# Side-chain substitutions in a minibinder against a bacterial response regulator

The site on this bacterial response regulator posed a problem of mixed chemistry. Aromatic and aliphatic side chains lay beside polar groups, charges and a stretch of loop backbone, so a binder had to cover nonpolar surface while accommodating groups that would otherwise bond with water.

Target sequence: MERQACTRDEKIKQILVVDASLHNSQFLATILALEGYEVTIASCGYTAIAKIEANPPDLVLLDAILPELDGIQVARWIRYNRPNVAVMLMTENNKTATAPYPFGIRGYISKPFNFKTLLAQIESVCQLPTEKLNVGCKQVKG

Starting minibinder, 63 residues: MRKMTLREVRKSITSPITGIYPKNNYREVEMTPEQWELFDDNLAHTVKRLREKGLFIEGDDDQ

Structure prediction before any mutation:
Amino acid sequence: MERQACTRDEKIKQILVVDASLHNSQFLATILALEGYEVTIASCGYTAIAKIEANPPDLVLLDAILPELDGIQVARWIRYNRPNVAVMLMTENNKTATAPYPFGIRGYISKPFNFKTLLAQIESVCQLPTEKLNVGCKQVKG
Amino acid sequence: MRKMTLREVRKSITSPITGIYPKNNYREVEMTPEQWELFDDNLAHTVKRLREKGLFIEGDDDQ
């Protein structure tokens, strides 16, 4: 049973990368695999959901802009159907997203990434308590 | 995980930074100074990690 528990004994192991650019997702998967993560990829929201249903990852790195079903809609689906799956949203917008984040999203990652910073952000998610959804998306004021 | 050359790493890093997906030559992609700094940081990190895992192909792609 995979968990997003925050210690080195229960750290994030499985990551799903959701990005419409196959080149970007393949290289990001390569970088994450170098760090010991088990990585799968999806190029659209529907494929991402199917993969999450079949094998829930510990973390989803989710592009905000996806064909057909955008990243916020995927995050909403995860919040209600697989709330133990952590989500970080990737955006090309340099605007700093401010809390509170919708649907329990753990944070925003601005593209393009610094790889050391990205990896530190992922490790930070692992260090969170095992609390489900920490504060809950439903307590977030729009 | 397959081994990678310096050329493969440079090309793979460039496209996520610029959004441009060159077929053959990352060096024809124009980058801003900020993009070059990010490229250098990501390249150094990636090559270091590949070497540590024995997955970096040392070679003559030092241009």

All structures and effects on binding were computed from models of the complex, not measured.

The binder's first helix initially touched target Phe27 and Pro112. Its second ran from target residues 112–116 across to Ile31, Leu34 and Glu35. Each variant was built on, and compared with, the best design at that point, called the parent.

## L50M

For L50M, predicted binding suffered, and the starting design remained the parent. Binder Leu50, in the second helix, rested against target Leu34, as did its replacement. Binder Ile13 gained contact with target Phe115, but binder Arg49 lost its hydrogen bond to the target Leu34 backbone and its packing against Glu35. The longer, more flexible methionine may have unsettled its neighbour.

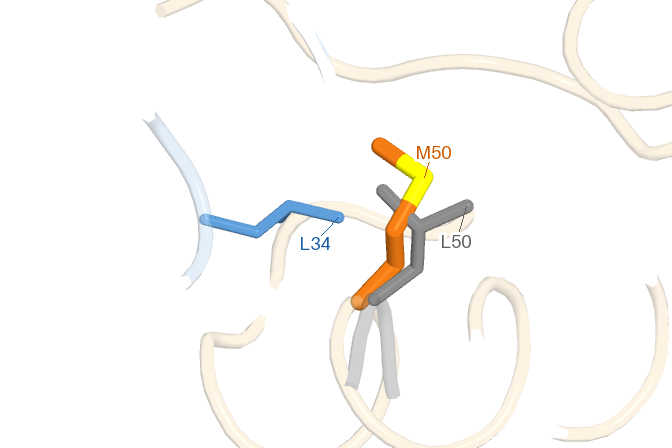
L50M beside target Leu34, with the old side chain in gray, the new one in orange and the target residue in blue. Dashes in these pictures mark polar contacts in a single prediction; only those that persist from model to model count as bonds in the text.

## T14V

With T14V, the binder was predicted to hold the target more tightly, and the variant became the parent. Neither threonine nor valine at this first-helix position made a stable target contact, although neighbouring binder Ile13 now reached target Phe115. Valine replaces a hydroxyl with a methyl group at nearly constant size, so the benefit was probably indirect, perhaps through the seating of the helix.

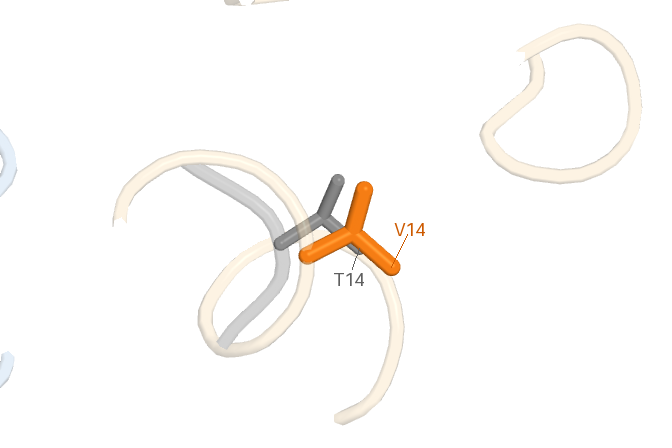
T14V, with no target residue near enough to be drawn.

## H45F

When it came to H45F, modelled binding stayed about where it was, and the parent was kept. Binder His45, in the second helix, lay against target Phe115 and Lys116. Phenylalanine preserved these contacts and extended to target Leu119, while binder Ile17 settled against target Pro112. The added nonpolar contact brought no clear advantage.

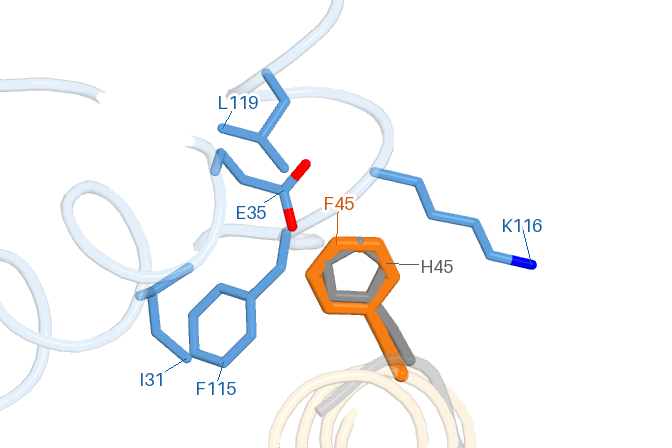
H45F among target Ile31, Glu35, Phe115, Lys116 and Leu119.

## K53G

With K53G in place, the binder far outperformed the parent in the predictions, and T14V/K53G was carried forward. Binder Lys53, in the second helix, had leaned on target Leu34, whereas glycine made no lasting contact. Elsewhere, binder Ser15 gained a hydrogen bond to target Asn24, and binder Ile13 lost contact with target Phe115.

Removing a long, charged side chain or freeing the backbone may have let the binder sit differently. The contacts alone did not explain so large a gain.

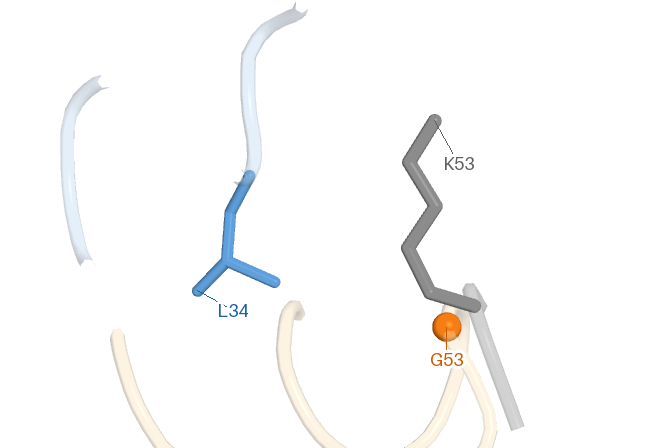
K53G next to target Leu34.

## N42Q

In the case of N42Q, predicted binding suffered greatly, and asparagine was retained. From the second helix, binder Asn42 hydrogen-bonded to the backbone of target Phe113 and Phe115 and packed against Phe115. Glutamine kept the Phe115 interactions and touched target Asn114, but lost the bond to Phe113. A new contact between binder Pro16 and target Phe113 did not compensate.

Backbone groups have little freedom to follow a displaced partner, so the extra methylene probably moved the amide out of register with the target.

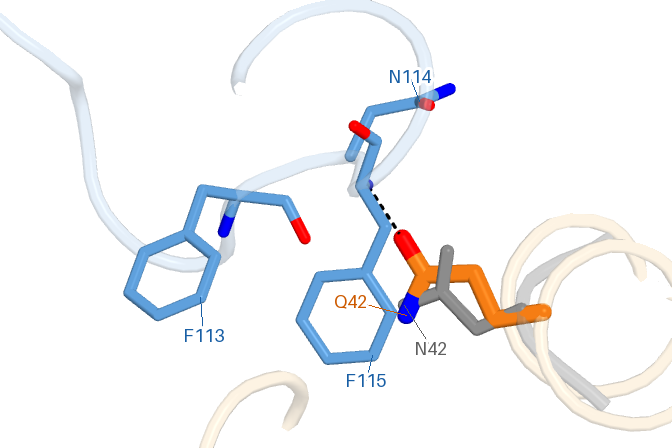
N42Q alongside target Phe113, Asn114 and Phe115.

## P16M

With P16M, the modelled binder appeared to bind more tightly, making T14V/P16M/K53G the parent. Binder Pro16, in the first helix, had touched only target Asn24. Methionine kept that contact, added a backbone hydrogen bond with it, and reached target Phe27, Phe113 and Phe115. Binder Ile13 regained target Phe115, and binder Ser15 added a backbone hydrogen bond with target Asn24.

The flexible, nonpolar side chain plausibly filled space among the aromatic rings. Replacing proline also restored a backbone NH, and either feature could have contributed.

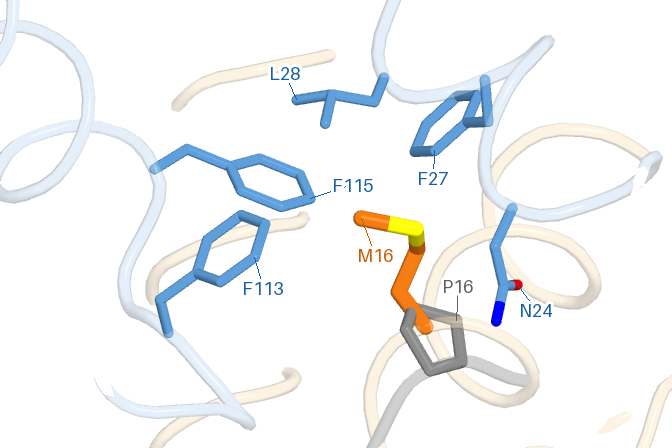
P16M among target Asn24, Phe27, Leu28, Phe113 and Phe115.

## S15T

As for S15T, computed binding hardly moved, and serine stayed. Binder Ser15, in the first helix, made side-chain and backbone hydrogen bonds with target Asn24. Threonine gave these up and rested against target His23. The new packing may have offset the loss, or the bonds may have been worth little in competition with water.

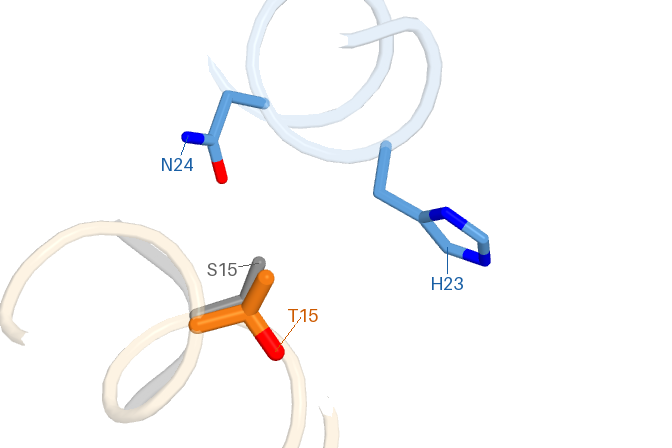
S15T near target His23 and Asn24.

## M4L

Carrying M4L, the binder roughly matched the parent in predicted binding, and the substitution was not adopted. Binder Met4, in the N-terminal loop, lay against target Phe27. Leucine only grazed target Phe27 and Thr30, and binder Met16 also lost its contact with Phe27. Some of the packing around this ring therefore seemed dispensable.

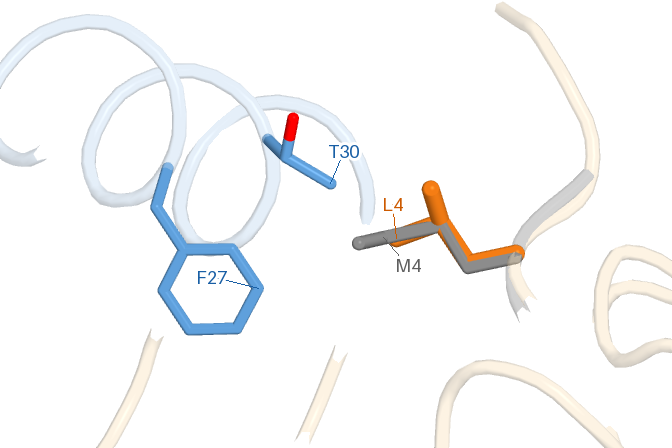
M4L beside target Phe27 and Thr30.

## M1N

For M1N, predicted binding was essentially unaffected, and the parent stood. Binder Met1 covered target Ala33 and Leu34, while the shorter, polar asparagine merely brushed Ala33. Chain ends are often mobile, which may be why losing this nonpolar contact carried no evident cost.

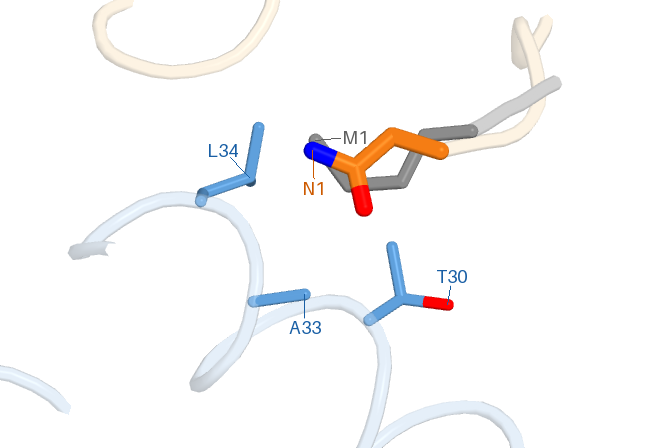
M1N near target Thr30, Ala33 and Leu34.

## H45F on T14V/P16M/K53G

With H45F on this later parent, the binder was again predicted to bind about as tightly, and histidine was retained. As before, phenylalanine added target Leu119 to the contacts that histidine made with target Phe115 and Lys116. Agreement across both backgrounds suggested that either flat ring covered this patch adequately.

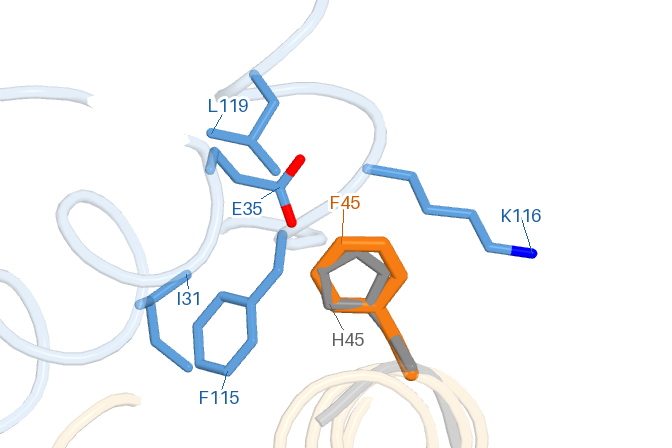
H45F with target Ile31, Glu35, Phe115, Lys116 and Leu119.

## I13Y

When it came to I13Y, modelled binding became far worse, and the variant was discarded. Binder Ile13, in the first helix, bridged target Phe27 and Phe115. Tyrosine touched only Phe27, and binder Thr46 lost its own contact with that residue. A large, rigid ring with a polar tip probably fitted poorly where the compact isoleucine had been, disturbing the packing nearby.

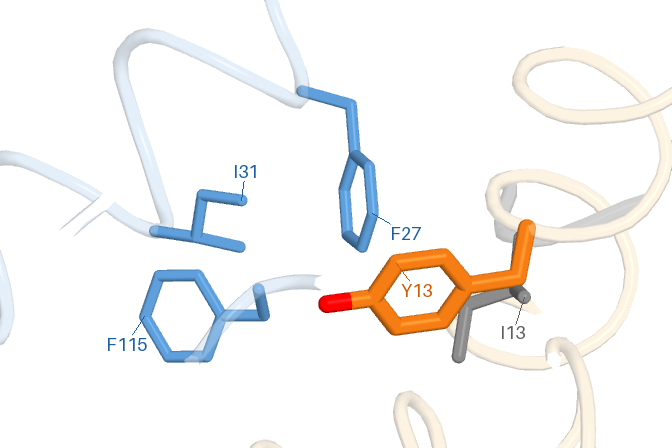
I13Y among target Phe27, Ile31 and Phe115.

## I17T

With I17T in place, the binder was about level with the parent in the predictions and did not replace it. Binder Ile17, in the first helix, sat against target Pro112, which the smaller, more polar threonine scarcely reached. Close nonpolar contact from this position appeared to contribute little.

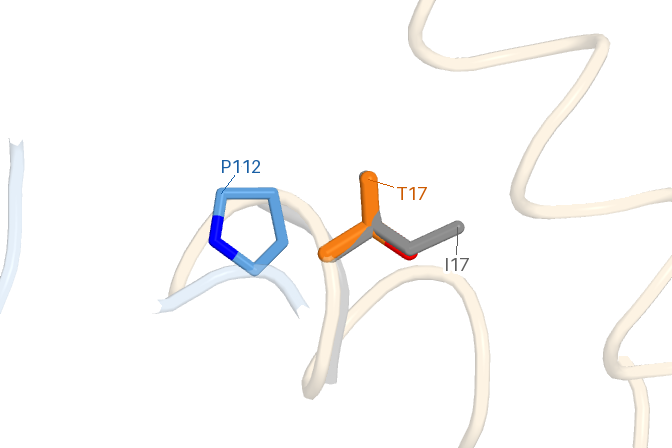
I17T next to target Pro112.

## Y21M

In the case of Y21M, computed binding showed no clear change, and tyrosine was kept. Binder Tyr21, in a loop, rested on target His23, and methionine did the same. The contact apparently required neither an aromatic ring nor a hydroxyl group.

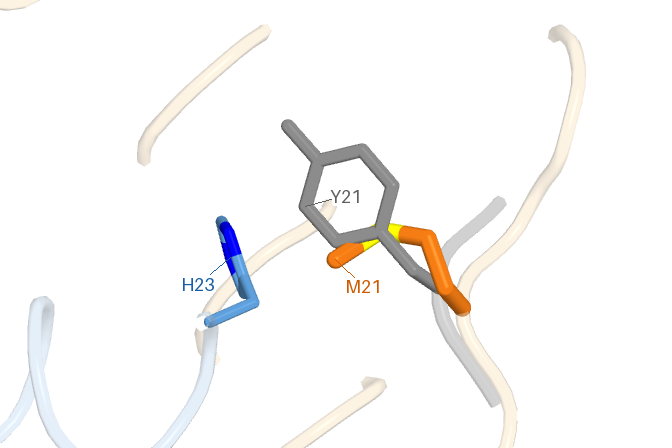
Y21M beside target His23.

## N24G

With N24G, the binder was expected to hold the target about as tightly as before, so the parent was unchanged. The binder's Asn24, distinct from the target residue of the same number, lay in a loop and had no persistent contact with the target. Glycine had none either, consistent with a tolerant position outside the interface.

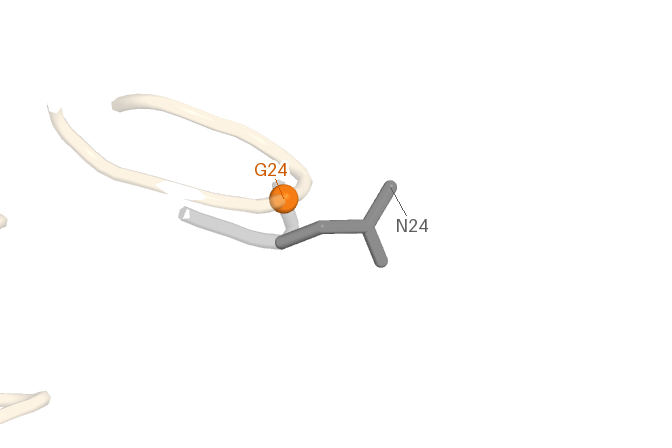
N24G in the binder, with no target residue close enough to be shown.

## L38E

As for L38E, predicted binding worsened, and leucine was retained. Binder Leu38, in the second helix, lay across target Pro112, Phe113 and Asn114. Glutamate lost Pro112 and only skimmed the others, while binder Ile13 lost contact with target Phe115. A carboxylate is costly to remove from water and was probably a poor replacement for leucine's nonpolar surface against this loop.

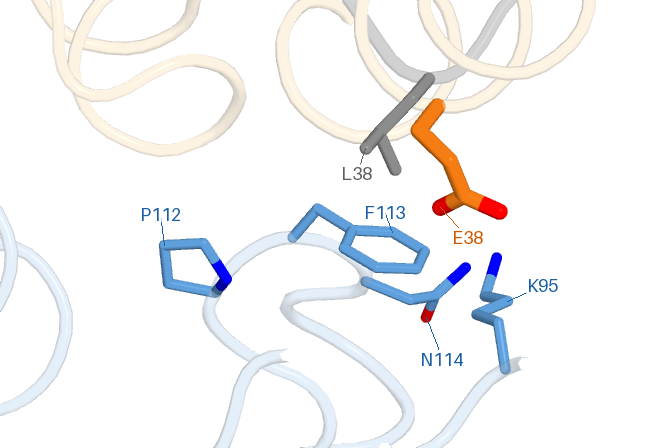
L38E with target Lys95, Pro112, Phe113 and Asn114.

## I17L

Carrying I17L, the modelled binder performed much like the parent, which was kept. Leucine made only marginal contact with target Pro112, where binder Ile17 had packed. Together with I17T, this suggested that the position tolerated a looser fit, whether the side chain was polar or nonpolar.

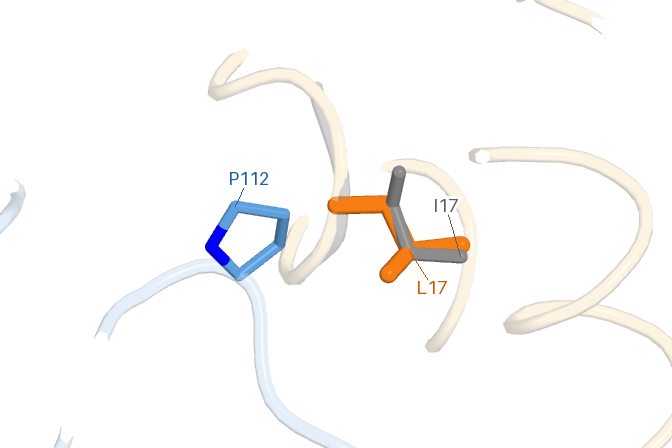
I17L near target Pro112.

## R49H

For R49H, predicted binding was largely unaffected, and arginine stayed. Binder Arg49, in the second helix, lay against target Leu34, hydrogen-bonded to its backbone and formed a salt bridge with target Glu35. Histidine offered only a hydrogen bond to Glu35. That bond may have sufficed, or arginine's interactions may have done little more than repay the cost of desolvating and ordering it.

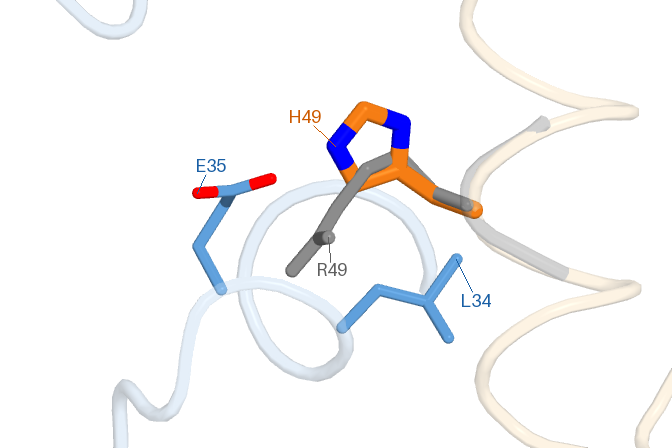
R49H beside target Leu34 and Glu35.

## S12A

With S12A, the modelled binder appeared to bind about as tightly, and the substitution was not carried forward. Binder Ser12, in the first helix, touched target Phe27, and alanine preserved the contact. A small side chain seemed sufficient here, with or without a hydroxyl.

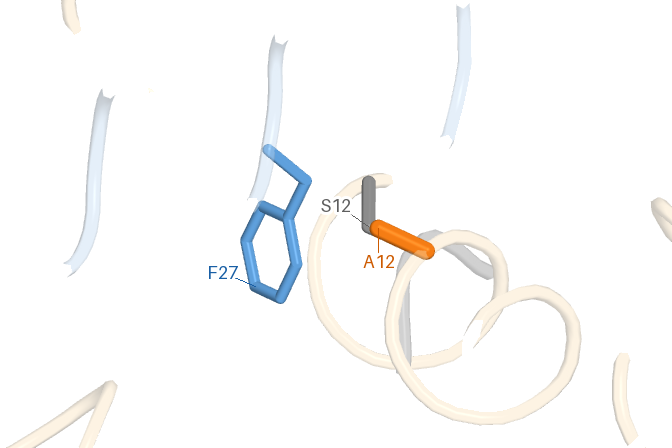
S12A next to target Phe27.

## S12T

When it came to S12T, predicted binding declined, and serine was retained. Threonine still touched target Phe27, and binder Leu55 gained contact with target Leu34, but binder Ser15 lost its backbone hydrogen bond with target Asn24. Since alanine was tolerated and threonine keeps the hydroxyl, the added methyl branch was the likely cause, perhaps crowding the helix against the target.

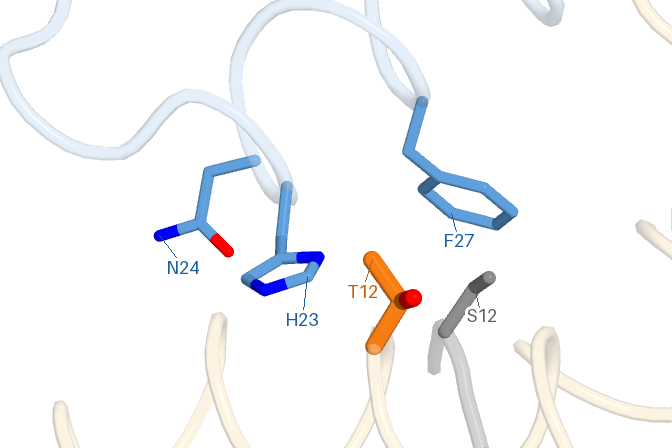
S12T with target His23, Asn24 and Phe27.

## The resulting design and the preferences of the site

The best design overall was T14V/P16M/K53G. It was predicted to bind far better than the starting design, and its interface was modelled with confidence.

Final sequence: MRKMTLREVRKSIVSMITGIYPKNNYREVEMTPEQWELFDDNLAHTVKRLREGGLFIEGDDDQ

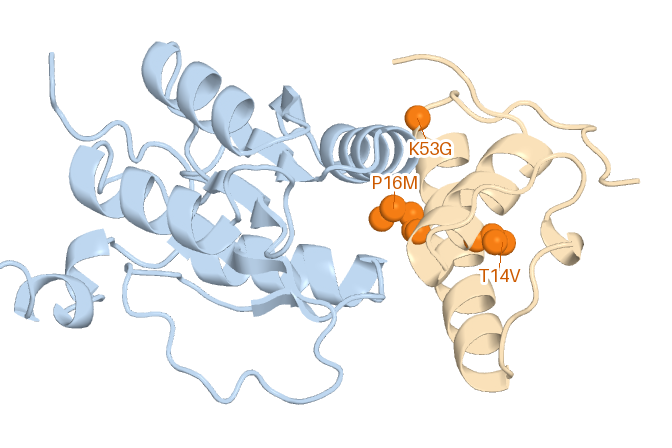
The whole final complex, with the target in pale blue, the binder in pale orange and the side chains changed by T14V/P16M/K53G as orange spheres.

The predictions favored well-fitted nonpolar side chains against the target's phenylalanines: a compact isoleucine at binder position 13 between target Phe27 and Phe115, a flexible methionine at 16 that also reached target Phe113, and leucine at 38 along the target loop. Beside them, they favored asparagine at binder position 42, whose short amide met the backbone of target Phe113 and Phe115. Leucine was preferred to methionine at binder position 50, against target Leu34, and serine or alanine suited position 12. Valine at 14 and especially glycine at 53 were also favored, although neither made stable contact with the target.

Binder positions 1, 4, 15, 17, 21, 24, 45 and 49 tolerated the substitutions tried, even where contacts were gained or lost. The predictions argued most strongly against a longer amide at 42 and a bulky tyrosine at 13, and also against a negative charge at 38, a branched threonine at 12 and methionine at 50.